The target is a Sedlin N-terminal conserved region-containing protein from Hexamita inflata: MSAQVAILSKYETFIFSAQYNNKGQPETIDPMSQLFFYSLLDEIYIKINKQKTEEVSDYLLLNFAQNNGQKIHCYLTFSQNIMFLSISEDISVSDDLIRQFFFNFHKIYSIELLNPFYRDGAPVASEALLSDVSGIIMPIVGK

The starting binder is a 112-residue nanobody: EVQLVESGGGLVQAGGSLRLSCVASGITVEENLLAWYRQPPGNERDWVATIFKDEISYADSVKGRFTVSRDNAKNTLYLQMNSLEPEDTATYYCWDITNLIWGQGTLVTVSS

A model of the two together, with the target as the first chain:
Amino acid sequence: MSAQVAILSKYETFIFSAQYNNKGQPETIDPMSQLFFYSLLDEIYIKINKQKTEEVSDYLLLNFAQNNGQKIHCYLTFSQNIMFLSISEDISVSDDLIRQFFFNFHKIYSIELLNPFYRDGAPVASEALLSDVSGIIMPIVGK
Amino acid sequence: EVQLVESGGGLVQAGGSLRLSCVASGITVEENLLAWYRQPPGNERDWVATIFKDEISYADSVKGRFTVSRDNAKNTLYLQMNSLEPEDTATYYCWDITNLIWGQGTLVTVSS
Repeated sequence: MSAQVAILSKYETFIFSAQYNNKGQPETIDPMSQLFFYSLLDEIYIKINKQKTEEVSDYLLLNFAQNNGQKIHCYLTFSQNIMFLSISEDISVSDDLIRQFFFNFHKIYSIELLNPFYRDGAPVASEALLSDVSGIIMPIVGK
Repeated sequence: EVQLVESGGGLVQAGGSLRLSCVASGITVEENLLAWYRQPPGNERDWVATIFKDEISYADSVKGRFTVSRDNAKNTLYLQMNSLEPEDTATYYCWDITNLIWGQGTLVTVSS
């Protein structure tokens, strides 16, 4: 009952990647999951281009893909980073809870960017980020 | 300014019951993603329960014994704890996950 989360930069580098068990504890990341997220990029960009609006700069793509019994949700930020949430198909969560997860994930990530020495697209090696994401994933993985 | 104030902790015998309150200001308990966590003495904080709109989730260790509820008129989140065990001894916190704000905690001690 693990979940995977990631932030992929507009330069196609992973800013953040984590895997959590059903107790919210970090686990060893399966590298094949990262490769699968990377493989989705072309389709994500195509879908976003077809849904483009001038007034909305971010996009939430619920249940965008499925892989190995997991549903993958995506959120494109205004700065063109892509946030991924991969959760088991067996976990019953509302669309509103997924929206709230991405809202909180983006907020937590944005706080990490307040560091004036942060280089755009660079990995964020932050125990605080890992811990805060654990807190926002618990409503999902703890089901 | 968001503030969360827990209360209702105390000393209770094993098998007993206790109700904790978390009074919120600056947010509405109806709208926000809220959680109960606990920190046993000498240990890390553990997730207890989460409430968001009509969705409530519980840790396996408390399912069937603890119940989360809220009173929107009082802007208060509750944790009803039944069939308490010494292992439930901890400082209990409410957490506004939406704003990343913790309360100060209320101590629950369960004696055998």

The site is mostly helical, covering target residues from D96 to I108 and from G135 to G142, with loop residues such as S94 and K143 alongside. The nanobody's CDR2 loop meets the end around target D96, its CDR3 loop reaches toward target I108 and I136, and CDR1 and the framework also contribute.

All structures and outcomes here are computed, not measured, and real binding may differ. Each design is built from the best one so far, called the reference, and compared with it.

## Design 1: I97M

Provided I97M is present, the binder's predicted hold on the target loosens sharply. In the reference, this CDR3 isoleucine rests against the target's I136; with methionine, the binder has no reliable placement. Both side chains are hydrophobic, so the spot may need isoleucine's compact, branched shape.

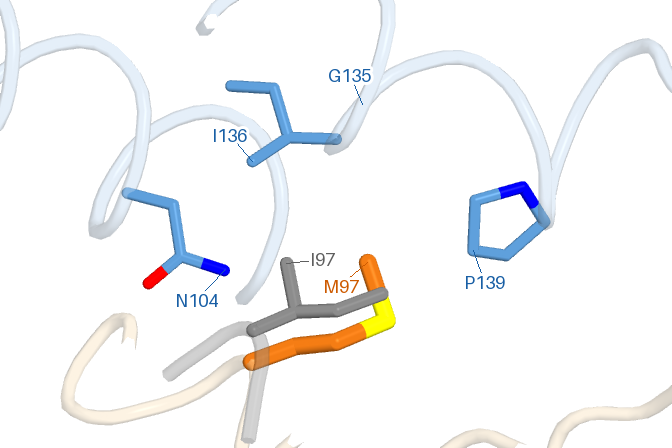
I97M near target N104, G135, I136 and P139, with the old side chain gray, the new one orange and target residues blue. Dashes in these pictures mark polar contacts in a single prediction; the text goes by what most predictions agree on, which may be fewer bonds.

## Design 2: L100Y

L100Y is worth a look, because it severely impairs predicted binding. The CDR3 leucine lies against the target's I108, and no convincing complex emerges with tyrosine. A larger ring with a polar tip may fit poorly on this nonpolar surface.

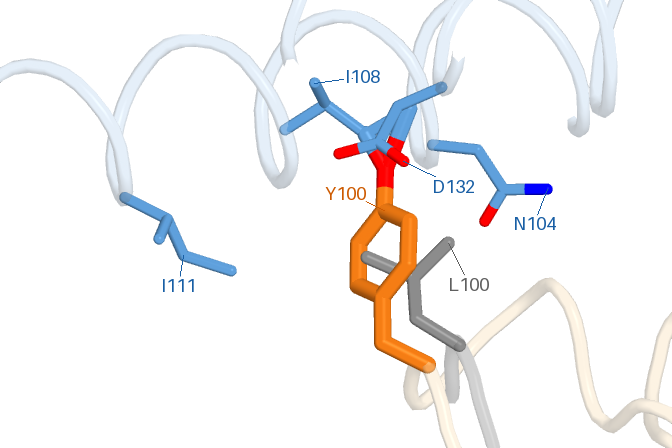
L100Y with target N104, I108, I111 and D132.

## Design 3: N99A

It would seem that N99A leaves predicted affinity far lower. This CDR3 asparagine only grazes the target's K107, yet alanine leaves the binding arrangement uncertain. So faint a contact does not explain the loss, though the side chain might help shape the loop.

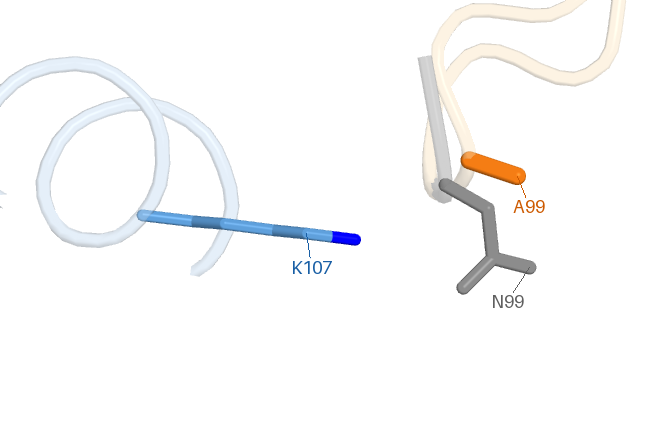
N99A beside target K107.

## Design 4: T28N and F52L

With T28N and F52L together, the binder is predicted to bind more tightly than the reference. Position 28, in CDR1, has no lasting target contact before or after. In CDR2, leucine 52 keeps phenylalanine's contacts with the target's D96 and L97 but gives up Q100.

Elsewhere, binder Y37 gains a hydrogen bond to the backbone of target G135, the backbone of binder T98 gains one to target N104, and binder L33 loses touch with target P139. Neither replacement can take the credit alone, and both carry forward in the new reference.

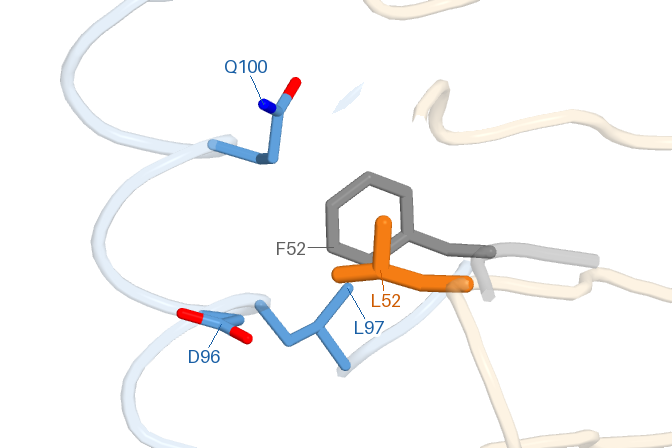
F52L with target D96, L97 and Q100.

## Design 5: N99D

Here the binder carries N99D, which roughly matches the reference in predicted binding. Aspartate brushes the target's K107 as asparagine does, without forming a salt bridge, while binder W95 picks up contact with target I136. Since aspartate is tolerated and alanine is not, a small polar group may matter here more than charge. The reference keeps N99.

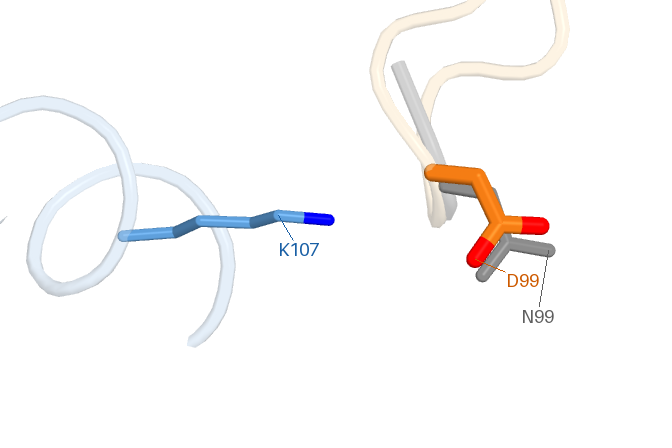
N99D beside target K107.

## Design 6: L52N and W95V

Once L52N and W95V are in place, the binder's modelled grip becomes much weaker. In the reference, L52 touches the target's D96 and L97, and W95 in CDR3 covers target G135. The new design has no dependable position on the target. Asparagine makes a nonpolar contact polar, and valine cannot span the surface a tryptophan does, so either or both could be responsible.

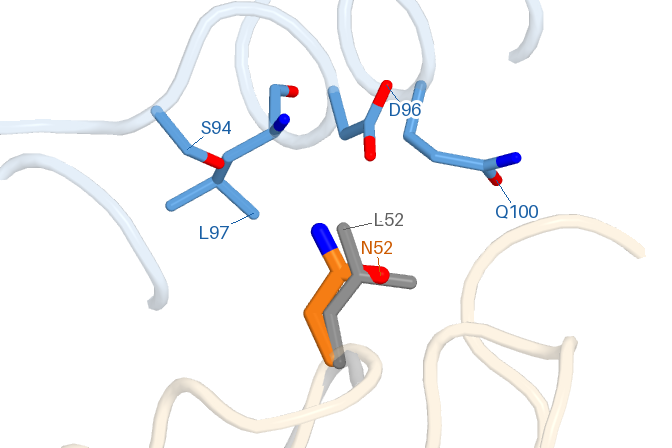
L52N overlaid on the reference pose, with target S94, D96, L97 and Q100.

## Design 7: L100A

L100A deserves attention because it greatly weakens computed binding. In the current reference, the leucine leans on the target's K107, whose long side chain offers a nonpolar stem. Alanine is probably too short to reach it, and the binder no longer docks convincingly.

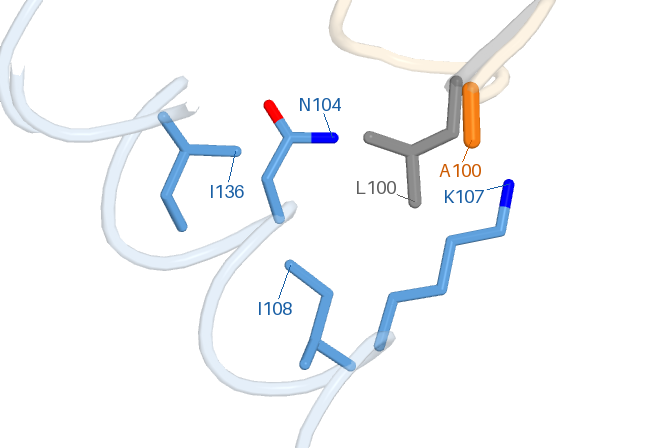
L100A overlaid on the reference pose, with target N104, K107, I108 and I136.

## Design 8: I97T

I97T appears to leave expected affinity much lower. The isoleucine contacts the target's I136 while its backbone hydrogen-bonds to target N104; with threonine, the complex is poorly defined. Threonine keeps the branching but is smaller and polar. Taken with I97M, this suggests that the position needs both the shape and the hydrophobicity of isoleucine.

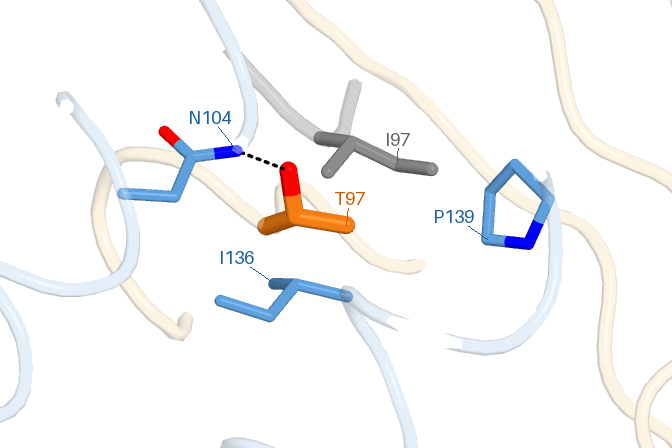
I97T with target N104, I136 and P139.

## Design 9: L52F

For L52F, the prediction is a binder about on par with the reference. Phenylalanine touches the target's D96 and L97 just as leucine does. Binder L33 regains target P139, while binder Y37 loses its hydrogen bond to target G135. The reference keeps L52.

This design differs from the start only by T28N, which hints that N28 contributes to the earlier gain, although no target contact explains how.

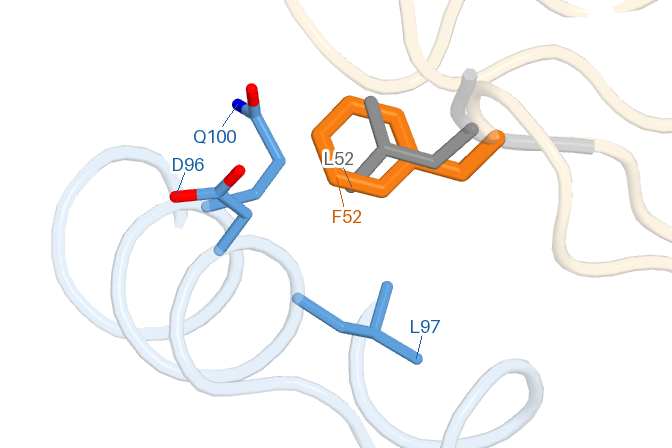
L52F with target D96, L97 and Q100.

## Design 10: S57G

This binder carries S57G and outperforms the reference in predicted binding. The CDR2 serine only skims the target's P139, and glycine makes no consistent contact, so the contacts do not account for the gain. Glycine's backbone freedom may let neighboring residues settle more comfortably. S57G joins T28N and F52L in the reference.

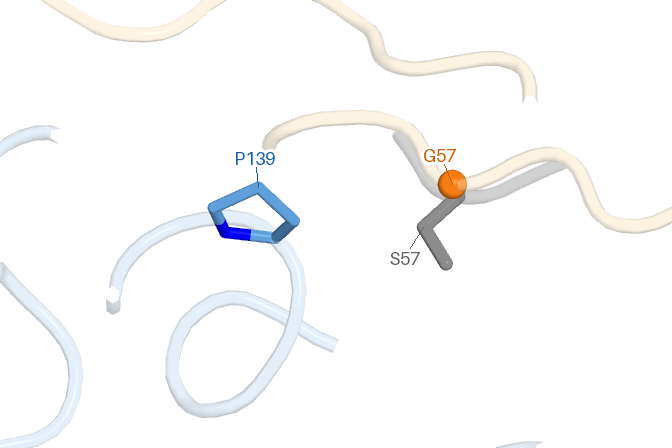
S57G near target P139.

## Design 11: L33Q and L52S

With L33Q and L52S present, the binder's hold is expected to slacken drastically. In the reference, L33 in CDR1 sits against the target's L97 and Q100, and L52 against its D96 and L97. The polar pair yields no trustworthy complex. Losing the hydrophobic cover over target L97 is a plausible cause, but the two effects cannot be separated.

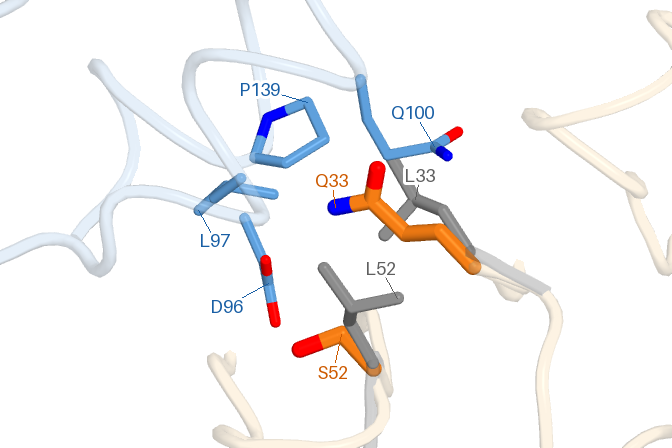
L33Q and L52S overlaid on the reference pose, with target D96, L97, Q100 and P139.

## Design 12: E55K

E55K merits a look, because it badly damages predicted binding. This CDR2 glutamate hydrogen-bonds to the side chain and backbone of the target's S94, nestles against S94 and L97, and forms a salt bridge with target K143. Lysine cannot accept those hydrogen bonds and would bring like charges together, which probably explains why the binder finds no clear placement.

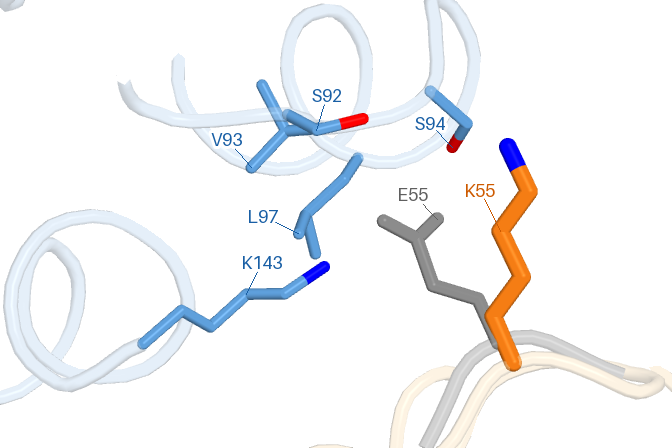
E55K overlaid on the reference pose, with target S92, V93, S94, L97 and K143.

## Design 13: L100V

It would seem that L100V leaves computed affinity far below the reference. The leucine now spans the target's K107 and I108, whereas valine gives no credible binding arrangement. Valine is hydrophobic too, but one carbon shorter. With alanine and tyrosine also faring poorly, the position seems to need leucine's reach without extra bulk.

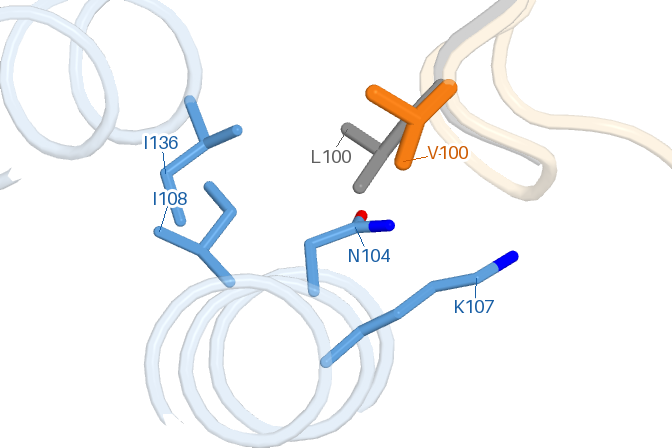
L100V overlaid on the reference pose, with target N104, K107, I108 and I136.

## Design 14: T50S

For T50S, the predicted result is a tighter binder than the reference. At this CDR2 position, serine keeps threonine's contact with the target's P139, and binder I97 gains contact with target I136 and P139 relative to the reference. Dropping a methyl group may let that helix sit closer to CDR3. T50S is carried forward.

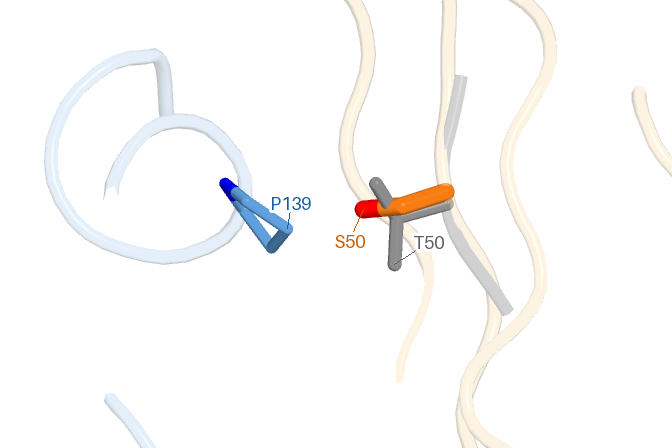
T50S beside target P139.

## Design 15: L33A and T98D

Here the binder carries L33A and T98D, and it falls far short of the reference in modelled binding. L33 had been touching the target's L97, Q100 and P139. T98, in CDR3, had been resting on and hydrogen-bonding to target Q100, with its backbone bonded to target N104.

The new design cannot be placed with confidence. Alanine removes nonpolar bulk and aspartate brings a charge into a close contact, so either could be the cause.

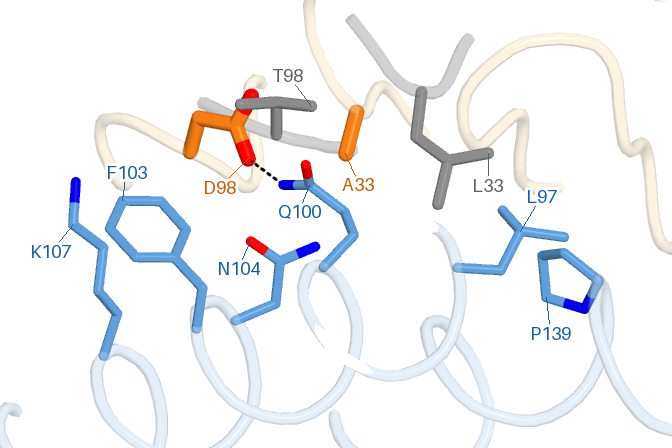
T98D and L33A with target L97, Q100, F103, N104, K107 and P139.

## Design 16: L52F with S50 and G57

When L52F is added to the current reference, the binder's predicted hold stays about the same. Phenylalanine keeps leucine's contacts with the target's D96 and L97 and also reaches Q100, with no clear benefit. Either hydrophobic side chain seems to serve, and L52 stays.

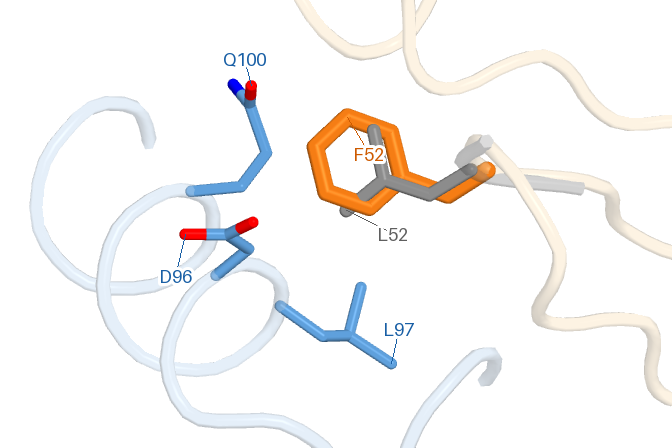
L52F beside target D96, L97 and Q100.

## What the target asks of a binder

The best design carries T28N, T50S, F52L and S57G, and is predicted to bind far better than the start, with a confidently modelled interface: EVQLVESGGGLVQAGGSLRLSCVASGINVEENLLAWYRQPPGNERDWVASILKDEIGYADSVKGRFTVSRDNAKNTLYLQMNSLEPEDTATYYCWDITNLIWGQGTLVTVSS

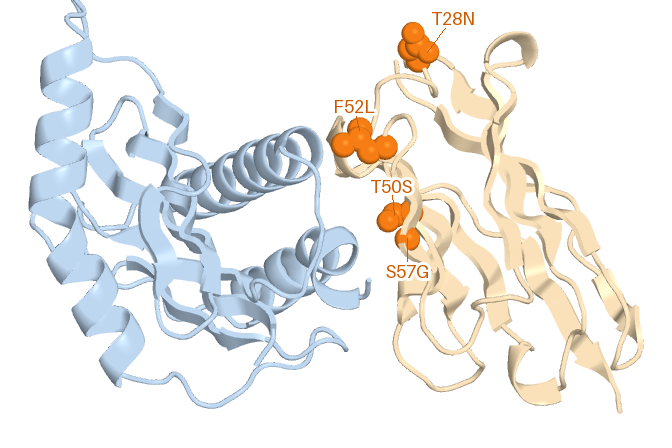
The whole final complex, with the target pale blue, the binder pale orange and side chains that differ from the start as orange spheres.

The predictions favor closely fitted hydrophobic side chains in CDR3: isoleucine at 97 against the target's I136 and P139, and leucine at 100 against its K107 and I108. Between them, binder T98 hydrogen-bonds to target Q100 and N104, and position 99 accepts asparagine or aspartate.

In CDR2, they favor glutamate at 55, facing the target's S94 and K143, and leucine or phenylalanine at 52, over target L97. Near target P139, smaller residues do better: serine at 50 and glycine at 57. Binder K53 pairs with target D96, and framework W47 covers target M138, P139 and G142, though no design tests either. Binder L33, W95 and T98 seem worth keeping, but they change only in paired replacements, so their individual importance is uncertain.

The predictions argue against a positive charge at 55, methionine or threonine at 97, alanine at 99, a shorter side chain or a tyrosine at 100, and polar residues at 33 and 52 together.